# Fitting a nanobody to a DUF1844 protein

How can a binder cover a greasy surface that has charges set into it? That was the problem posed by this site on a DUF1844 domain-containing protein from Acidobacteriota. Its helices and an adjoining loop mixed nonpolar side chains, which favor burial, with glutamates, which are costly to take out of water.

The target sequence: MELSGHSAEELEMTFERFMASLYMTAMLQLGLMQEEGGKPRLDVIGARQTIDTLSLLSEKTKGNLTAAEENFLQNVLYELRMAYVEVTNALTRPPQAPIKGTGTR

The starting nanobody: QVQLQESGGGLVQAGGSLRLSCAASGSFTRFNSMGWYRQAPGKQRELVAAITRYGVTFYANSVKGRFTISRDNAANTVYLQMNSLKPEDTAVYYCNVKLYLGLGREEDYWGQGTQVTVSS

Predicted starting complex, target first:
Amino acid sequence: MELSGHSAEELEMTFERFMASLYMTAMLQLGLMQEEGGKPRLDVIGARQTIDTLSLLSEKTKGNLTAAEENFLQNVLYELRMAYVEVTNALTRPPQAPIKGTGTR
Amino acid sequence: QVQLQESGGGLVQAGGSLRLSCAASGSFTRFNSMGWYRQAPGKQRELVAAITRYGVTFYANSVKGRFTISRDNAANTVYLQMNSLKPEDTAVYYCNVKLYLGLGREEDYWGQGTQVTVSS
């Protein structure tokens, strides 16, 4: 996320922009993304907290989102939960990939 | 190790529509994004839209509501539907694939670019 040189419209907060910022936070905490100029850090506890925050927001906004907002939020939660499982499994043993072929593909 | 093939650019009148396609071949990591950047003469390359494997989308504010990104994971193909085109959308559009390797490592792959020209 870049903040320099942007128009006032790009600075407006929307529900989707807020969810996207939490998505980015969790992806950074899971070591799947790296902030420019930053160092990769794995923060599994922080990632879980960010995901739980999104789950809480999902519950507290139930019935109050547009269809597009609901779809965006559910896609964010699905991806982050998959990523959390993938990363935490890799810390304990070689991962059991949920999508994998056997033998040649 | 990803190869990209873009199509769909061209010349269109203001208010018209175009659909860009980009087919990827090669090996994808489980977490990845596909998307489109554009570069107008004398300007820096900027993100237009991106979509993750699991459907999380990002749009530049200037195209939100007019452009729609989608992808077909089985075909490793990303699409950009561009409606209500304006002369300021004129640029070379580049397909991008970003693979997340873990441990903060990323790989970027770029298409050759396709020209979109919107006449007034």

All structures and effects on binding here were computed, not measured, and may be mistaken. Residues are numbered sequentially along each chain, without an antibody numbering scheme.

## Phe31→Leu

With Phe31→Leu, in the binder's CDR1, predicted affinity decreased sharply. The phenylalanine had rested against Leu32, Glu79, Ala83 and Glu86 of the target, whereas the leucine design could not be placed reliably. Leucine is hydrophobic too, so the ring's size and flat face may have mattered. Phe31 stayed.

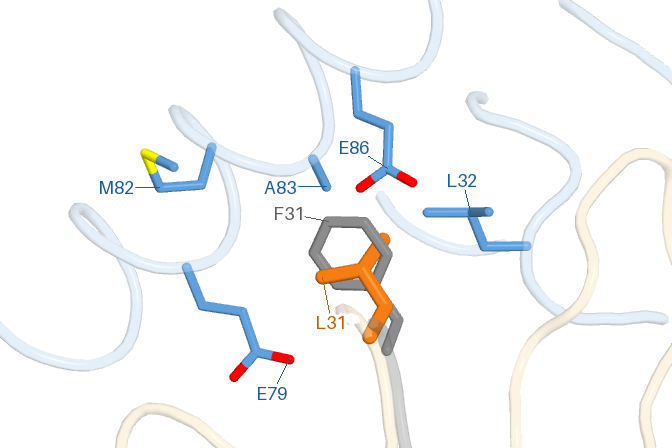
Phe31→Leu, with the old side chain in gray, the new one in orange, and target residues Leu32, Glu79, Met82, Ala83 and Glu86 in blue. Each close-up shows one of several predicted models, with close polar atoms joined by dashes; the text counts only contacts that most of the models share.

## Leu103→Val

In CDR3, Leu103→Val was predicted to diminish binding. Both residues made the same backbone-to-backbone hydrogen bond with the target's Gly31, so the contacts did not explain the loss. The starting nanobody remained the best design so far.

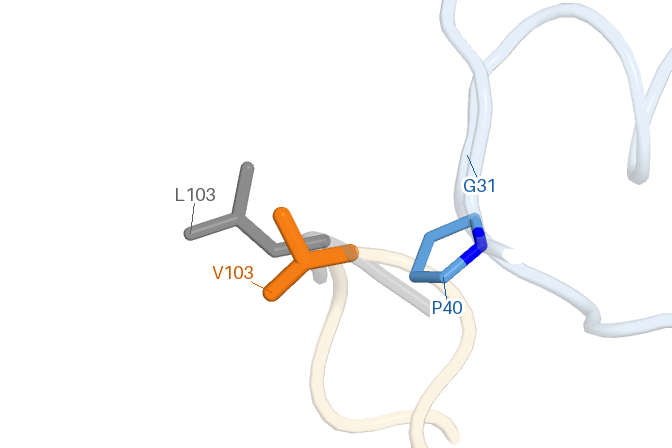
Leu103→Val beside target residues Gly31 and Pro40.

## Arg30→Met

Predicted affinity increased with Arg30→Met in CDR1. Arginine had formed a salt bridge with the target's Glu86, and methionine lay against that same residue instead. Elsewhere, the binder's framework residue Asn61 lost contact with target Glu10.

Why might giving up a salt bridge help? Exposed ion pairs often gain little over contact with water, and a flexible, nonpolar side chain may have done better against the glutamate's carbon atoms. Met30 was carried forward.

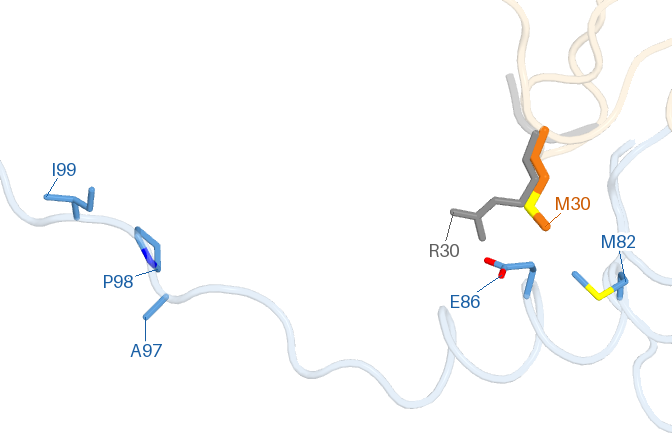
Arg30→Met with target residues Met82, Glu86, Ala97, Pro98 and Ile99.

## Phe31→Leu in the Met30 design

Made next to Met30, Phe31→Leu was predicted to diminish binding greatly. Here the binder's ring had touched target Met82 as well as Leu32, Glu79, Ala83 and Glu86. With leucine, no dependable arrangement of the complex emerged. The neighboring methionine apparently could not make up for the ring, and the mutation was dropped.

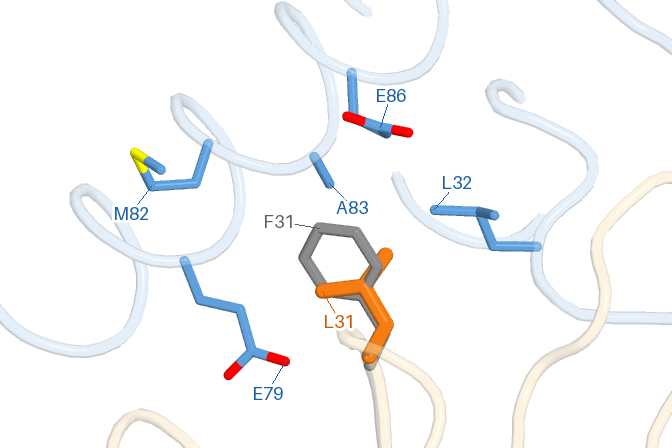
Phe31→Leu among target residues Leu32, Glu79, Met82, Ala83 and Glu86.

## Gly55→Asp

Gly55→Asp, in CDR2, brought a large decrease in predicted affinity. Glycine's backbone had hydrogen-bonded to the target's Asn75, but with aspartate the nanobody's position became uncertain. Glycine allows close approaches and unusual backbone angles, so a charged side chain may have crowded the site or strained the loop. Gly55 was retained.

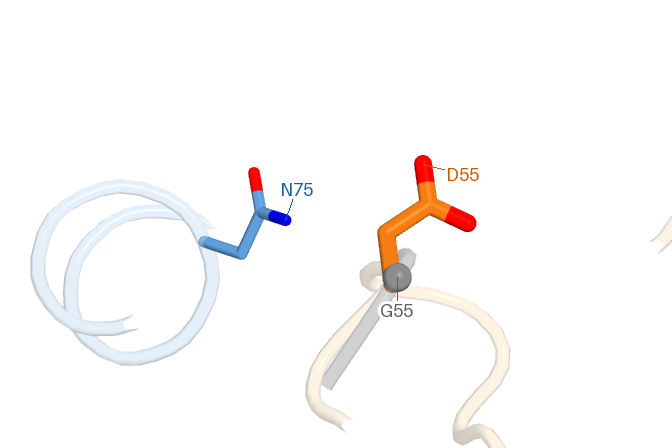
Gly55→Asp laid onto the earlier design's pose, near target Asn75.

## Gly102→Val

The CDR3 mutation Gly102→Val was predicted to boost binding. Glycine had only grazed the target's Gly31 and Leu32, while valine settled against Glu86 and Val87 on a target helix.

The surrounding contacts shifted too. Binder Leu103 gained target Ala90 and Leu91, and binder Tyr100 gained target Met27. In exchange, the binder's Leu103 and Gly104 gave up their backbone hydrogen bonds to target Gly31, and its Phe31 lost target Leu32. The added nonpolar burial plausibly outweighed those losses. Val102 joined Met30 in the best design so far.

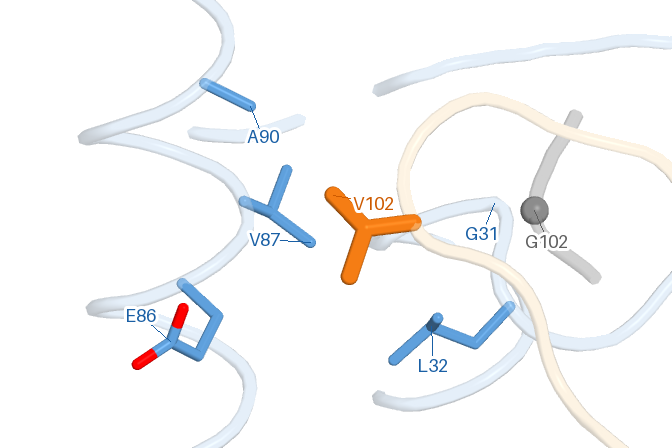
Gly102→Val with target residues Gly31, Leu32, Glu86, Val87 and Ala90.

## Glu106→Thr

Predicted affinity decreased steeply with Glu106→Thr in CDR3. Glutamate had made a hydrogen bond with target Gln34 involving the backbone, and threonine found no lasting contact.

The binder's Val102 also lost target Glu86 and Val87, and its Tyr100 lost Met27. Older contacts returned, between binder Phe31 and target Leu32 and between the backbones of binder Leu103 and target Gly31. This suggested that Glu106 helped hold CDR3 in its new arrangement. The glutamate stayed.

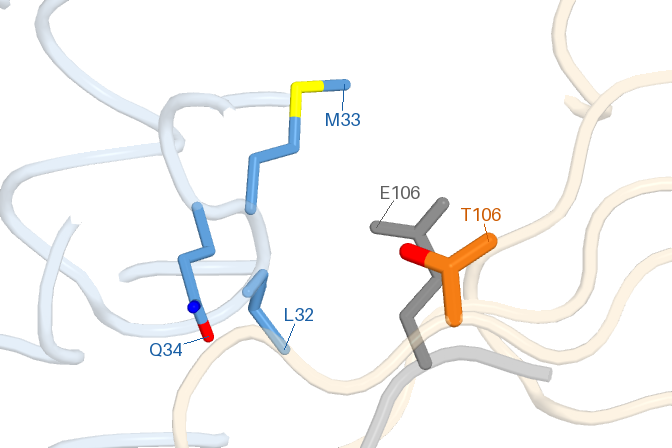
Glu106→Thr beside target residues Leu32, Met33 and Gln34.

## Phe31→Pro

Phe31→Pro was predicted to diminish binding severely. The binder's phenylalanine had covered Glu79, Met82, Ala83 and Glu86 along a target helix, and the proline design had no trustworthy placement. Proline lacks that reach and also restricts the backbone, either of which could have hurt CDR1. The mutation was discarded.

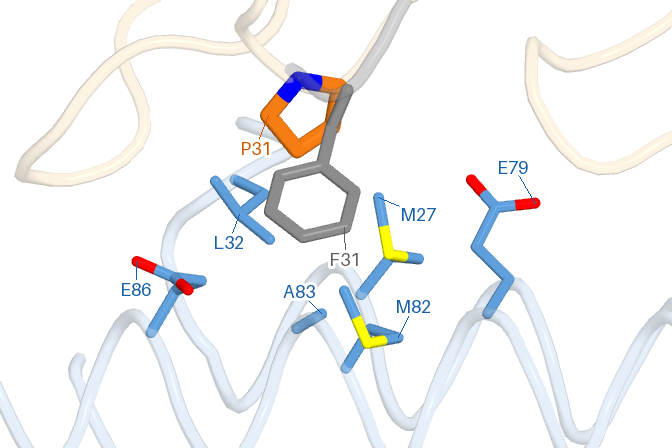
Phe31→Pro overlaid on the earlier pose, with target residues including Glu79, Met82, Ala83 and Glu86.

## Tyr100→Glu

A large decrease in predicted affinity followed Tyr100→Glu in CDR3. Tyrosine had nestled against the target's Met27, Leu32 and Met33, whereas the glutamate design gave no well-defined complex. Those three nonpolar side chains suit an aromatic ring and offer nothing to offset a buried charge, which probably explained the result. Tyr100 was kept.

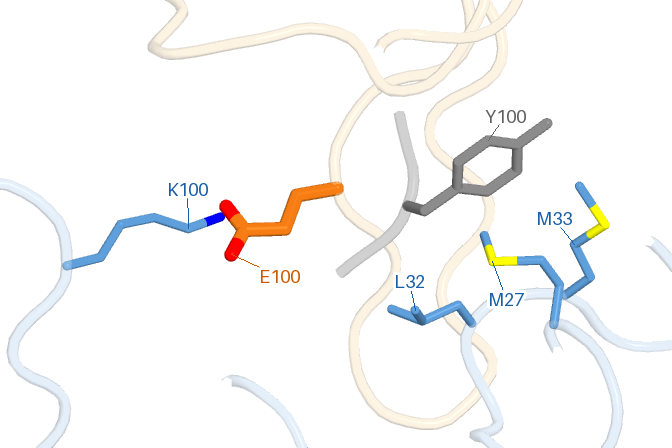
Tyr100→Glu laid onto the earlier pose, with target residues Met27, Leu32, Met33 and Lys100.

## Phe31→Leu in the Met30 and Val102 design

With Met30 and Val102 both present, Phe31→Leu decreased predicted affinity, though less drastically than before. This time the contacts could be read. Leucine kept the target's Glu79 and Ala83 and picked up Leu32, but missed Met82 and Glu86. Binder Glu106 also lost its hydrogen bond to target Gln34. Leucine seemed to fill only part of the ring's footprint, and it was not adopted.

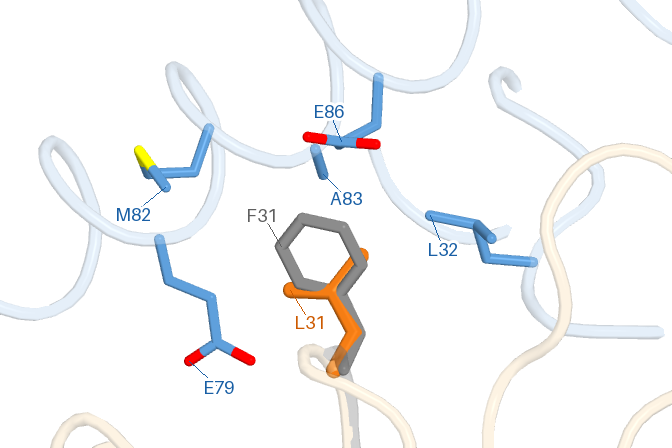
Phe31→Leu shown against target residues Leu32, Glu79, Met82, Ala83 and Glu86.

## Leu101→Phe

Leu101→Phe left predicted affinity about the same. This CDR3 leucine had merely brushed the target's Gly31 and Leu32, and phenylalanine did likewise, adding a light touch on Gln34. Binder Gly104 gained a backbone hydrogen bond to target Gln34, while binder Tyr100 lost target Met27. At such a peripheral position, the larger ring apparently had little to add. Leu101 remained.

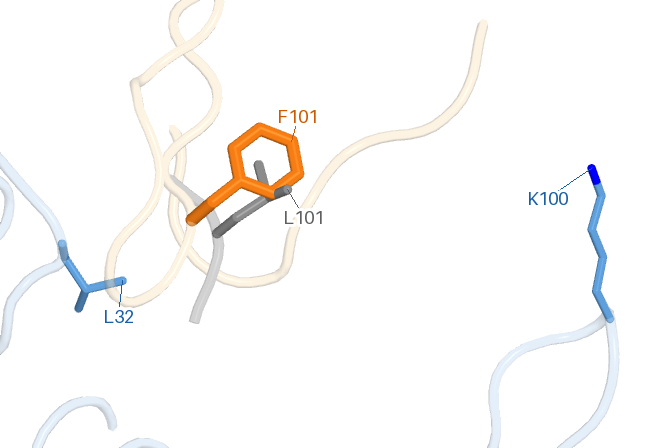
Leu101→Phe with target residues Leu32 and Lys100.

## Phe58→Val

In CDR2, Phe58→Val was predicted to diminish binding strongly. Phenylalanine had sat against the target's Ala20, Tyr23 and Met24, a largely nonpolar helical patch. The valine design could not be positioned with confidence, perhaps because a short, branched side chain could not span that patch. It was set aside.

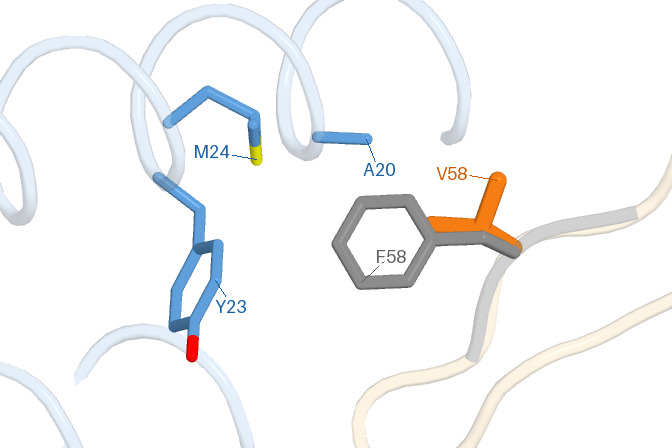
Phe58→Val overlaid on the earlier pose, with target residues Ala20, Tyr23 and Met24.

## Phe58→Trp

With Phe58→Trp, predicted affinity decreased sharply as well. Phenylalanine's contacts with target Ala20, Tyr23 and Met24 gave way to an unresolved binding mode. Since a smaller hydrophobic residue and a larger aromatic one had both fared badly, the patch seemed to select for shape. The binder kept Phe58.

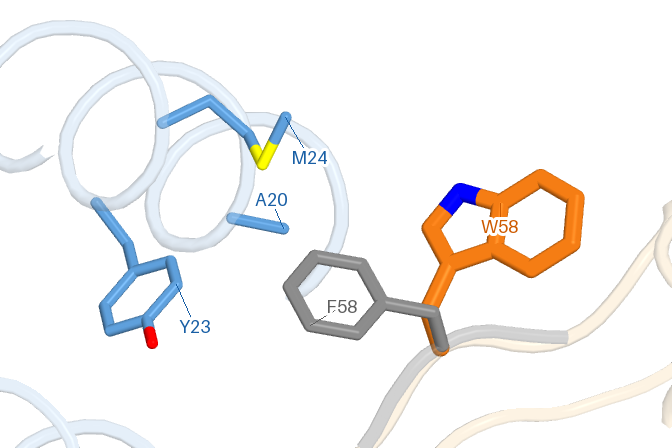
Phe58→Trp laid onto the earlier pose, beside target residues Ala20, Tyr23 and Met24.

## Arg105→Ser

Arg105→Ser made no appreciable difference to predicted binding. At this CDR3 position, both residues only skimmed the target's Gln34, so arginine's length and charge appeared to contribute little. The best design so far kept Arg105.

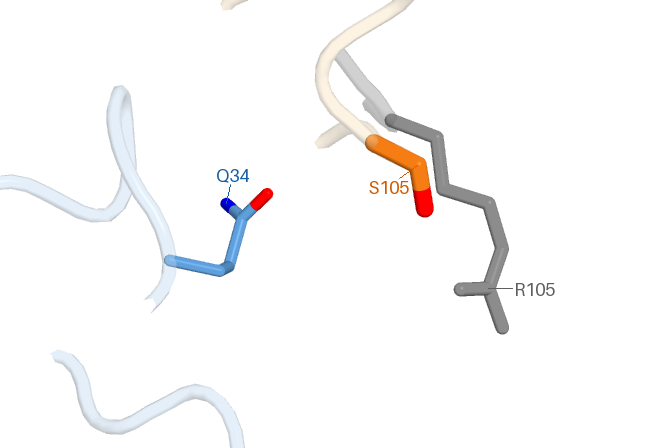
Arg105→Ser near target Gln34.

## Phe31→Asn

Phe31→Asn produced a steep decrease in predicted affinity and was not kept. Where the binder's ring had lain across target Glu79, Met82, Ala83 and Glu86, asparagine yielded no reliable complex. Although an amide can hydrogen-bond to glutamate, the leucine, proline and asparagine results together suggested that this position needed a broad nonpolar face.

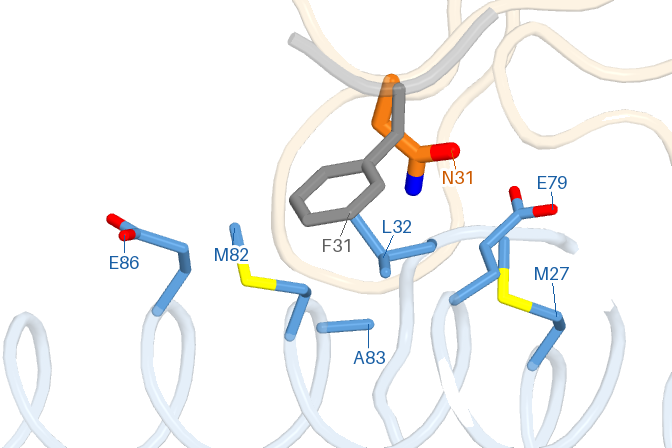
Phe31→Asn overlaid on the earlier pose, with target residues including Glu79, Met82, Ala83 and Glu86.

## Phe58→Asp

Phe58→Asp was predicted to diminish binding greatly and was also discarded. The aspartate design had no settled position to compare with phenylalanine's fit against target Ala20, Tyr23 and Met24. Like valine and tryptophan, aspartate probably mismatched the patch's shape, with the added cost of bringing a charge to a nonpolar surface.

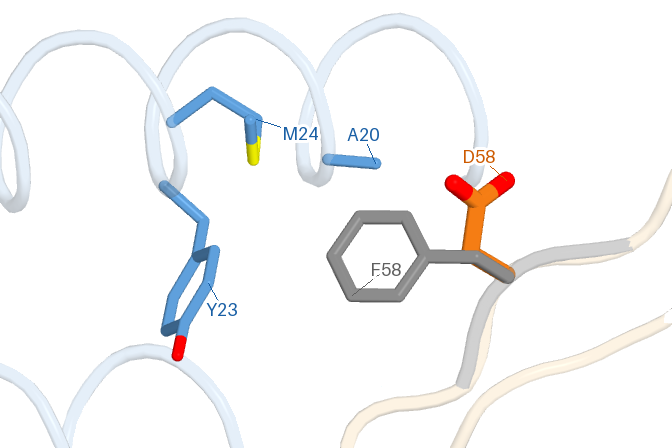
Phe58→Asp laid onto the earlier pose, facing target residues Ala20, Tyr23 and Met24.

## Arg30→Met + Gly102→Val

The best design overall carried Arg30→Met + Gly102→Val. Its predicted affinity had increased greatly over the starting nanobody's, and its interface was modelled with confidence.

The final sequence: QVQLQESGGGLVQAGGSLRLSCAASGSFTMFNSMGWYRQAPGKQRELVAAITRYGVTFYANSVKGRFTISRDNAANTVYLQMNSLKPEDTAVYYCNVKLYLVLGREEDYWGQGTQVTVSS

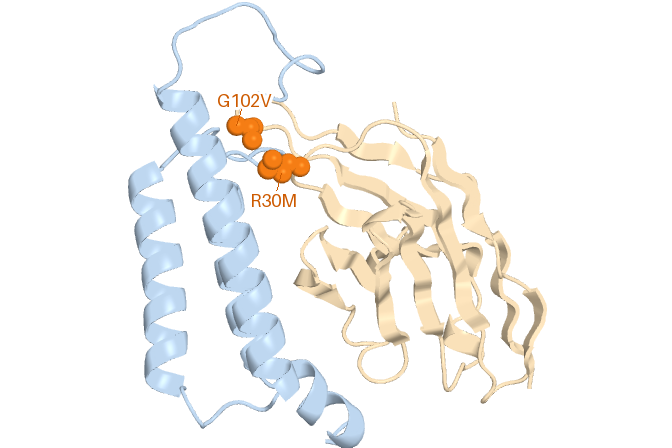
The whole final complex, with the target in pale blue, the binder in pale orange, and the side chains from Arg30→Met + Gly102→Val as orange spheres.

So what did this target want from a binder? The predictions favored three aromatic anchors: Phe31 on the target helix from Glu79 to Glu86, Phe58 on target Ala20, Tyr23 and Met24, and Tyr100 on target Met27, Leu32 and Met33. They also favored nonpolar packing around the target's Glu86, supplied by the binder's Met30 and Val102, with its Leu103 reaching target Ala90 and Leu91.

Binder Gly55 and Glu106 appeared to support the loops, while positions 101 and 105 each tolerated the one mutation tried. The binder's Thr52, Tyr54, Val56 and Asn61 also made contacts but went untested.

The predictions argued against resizing the rings at binder positions 31 and 58, shortening Leu103 or Glu106, and placing an acidic side chain at position 55, 58 or 100. Even beside the target's glutamates, they favored nonpolar side chains that closely fitted the surface.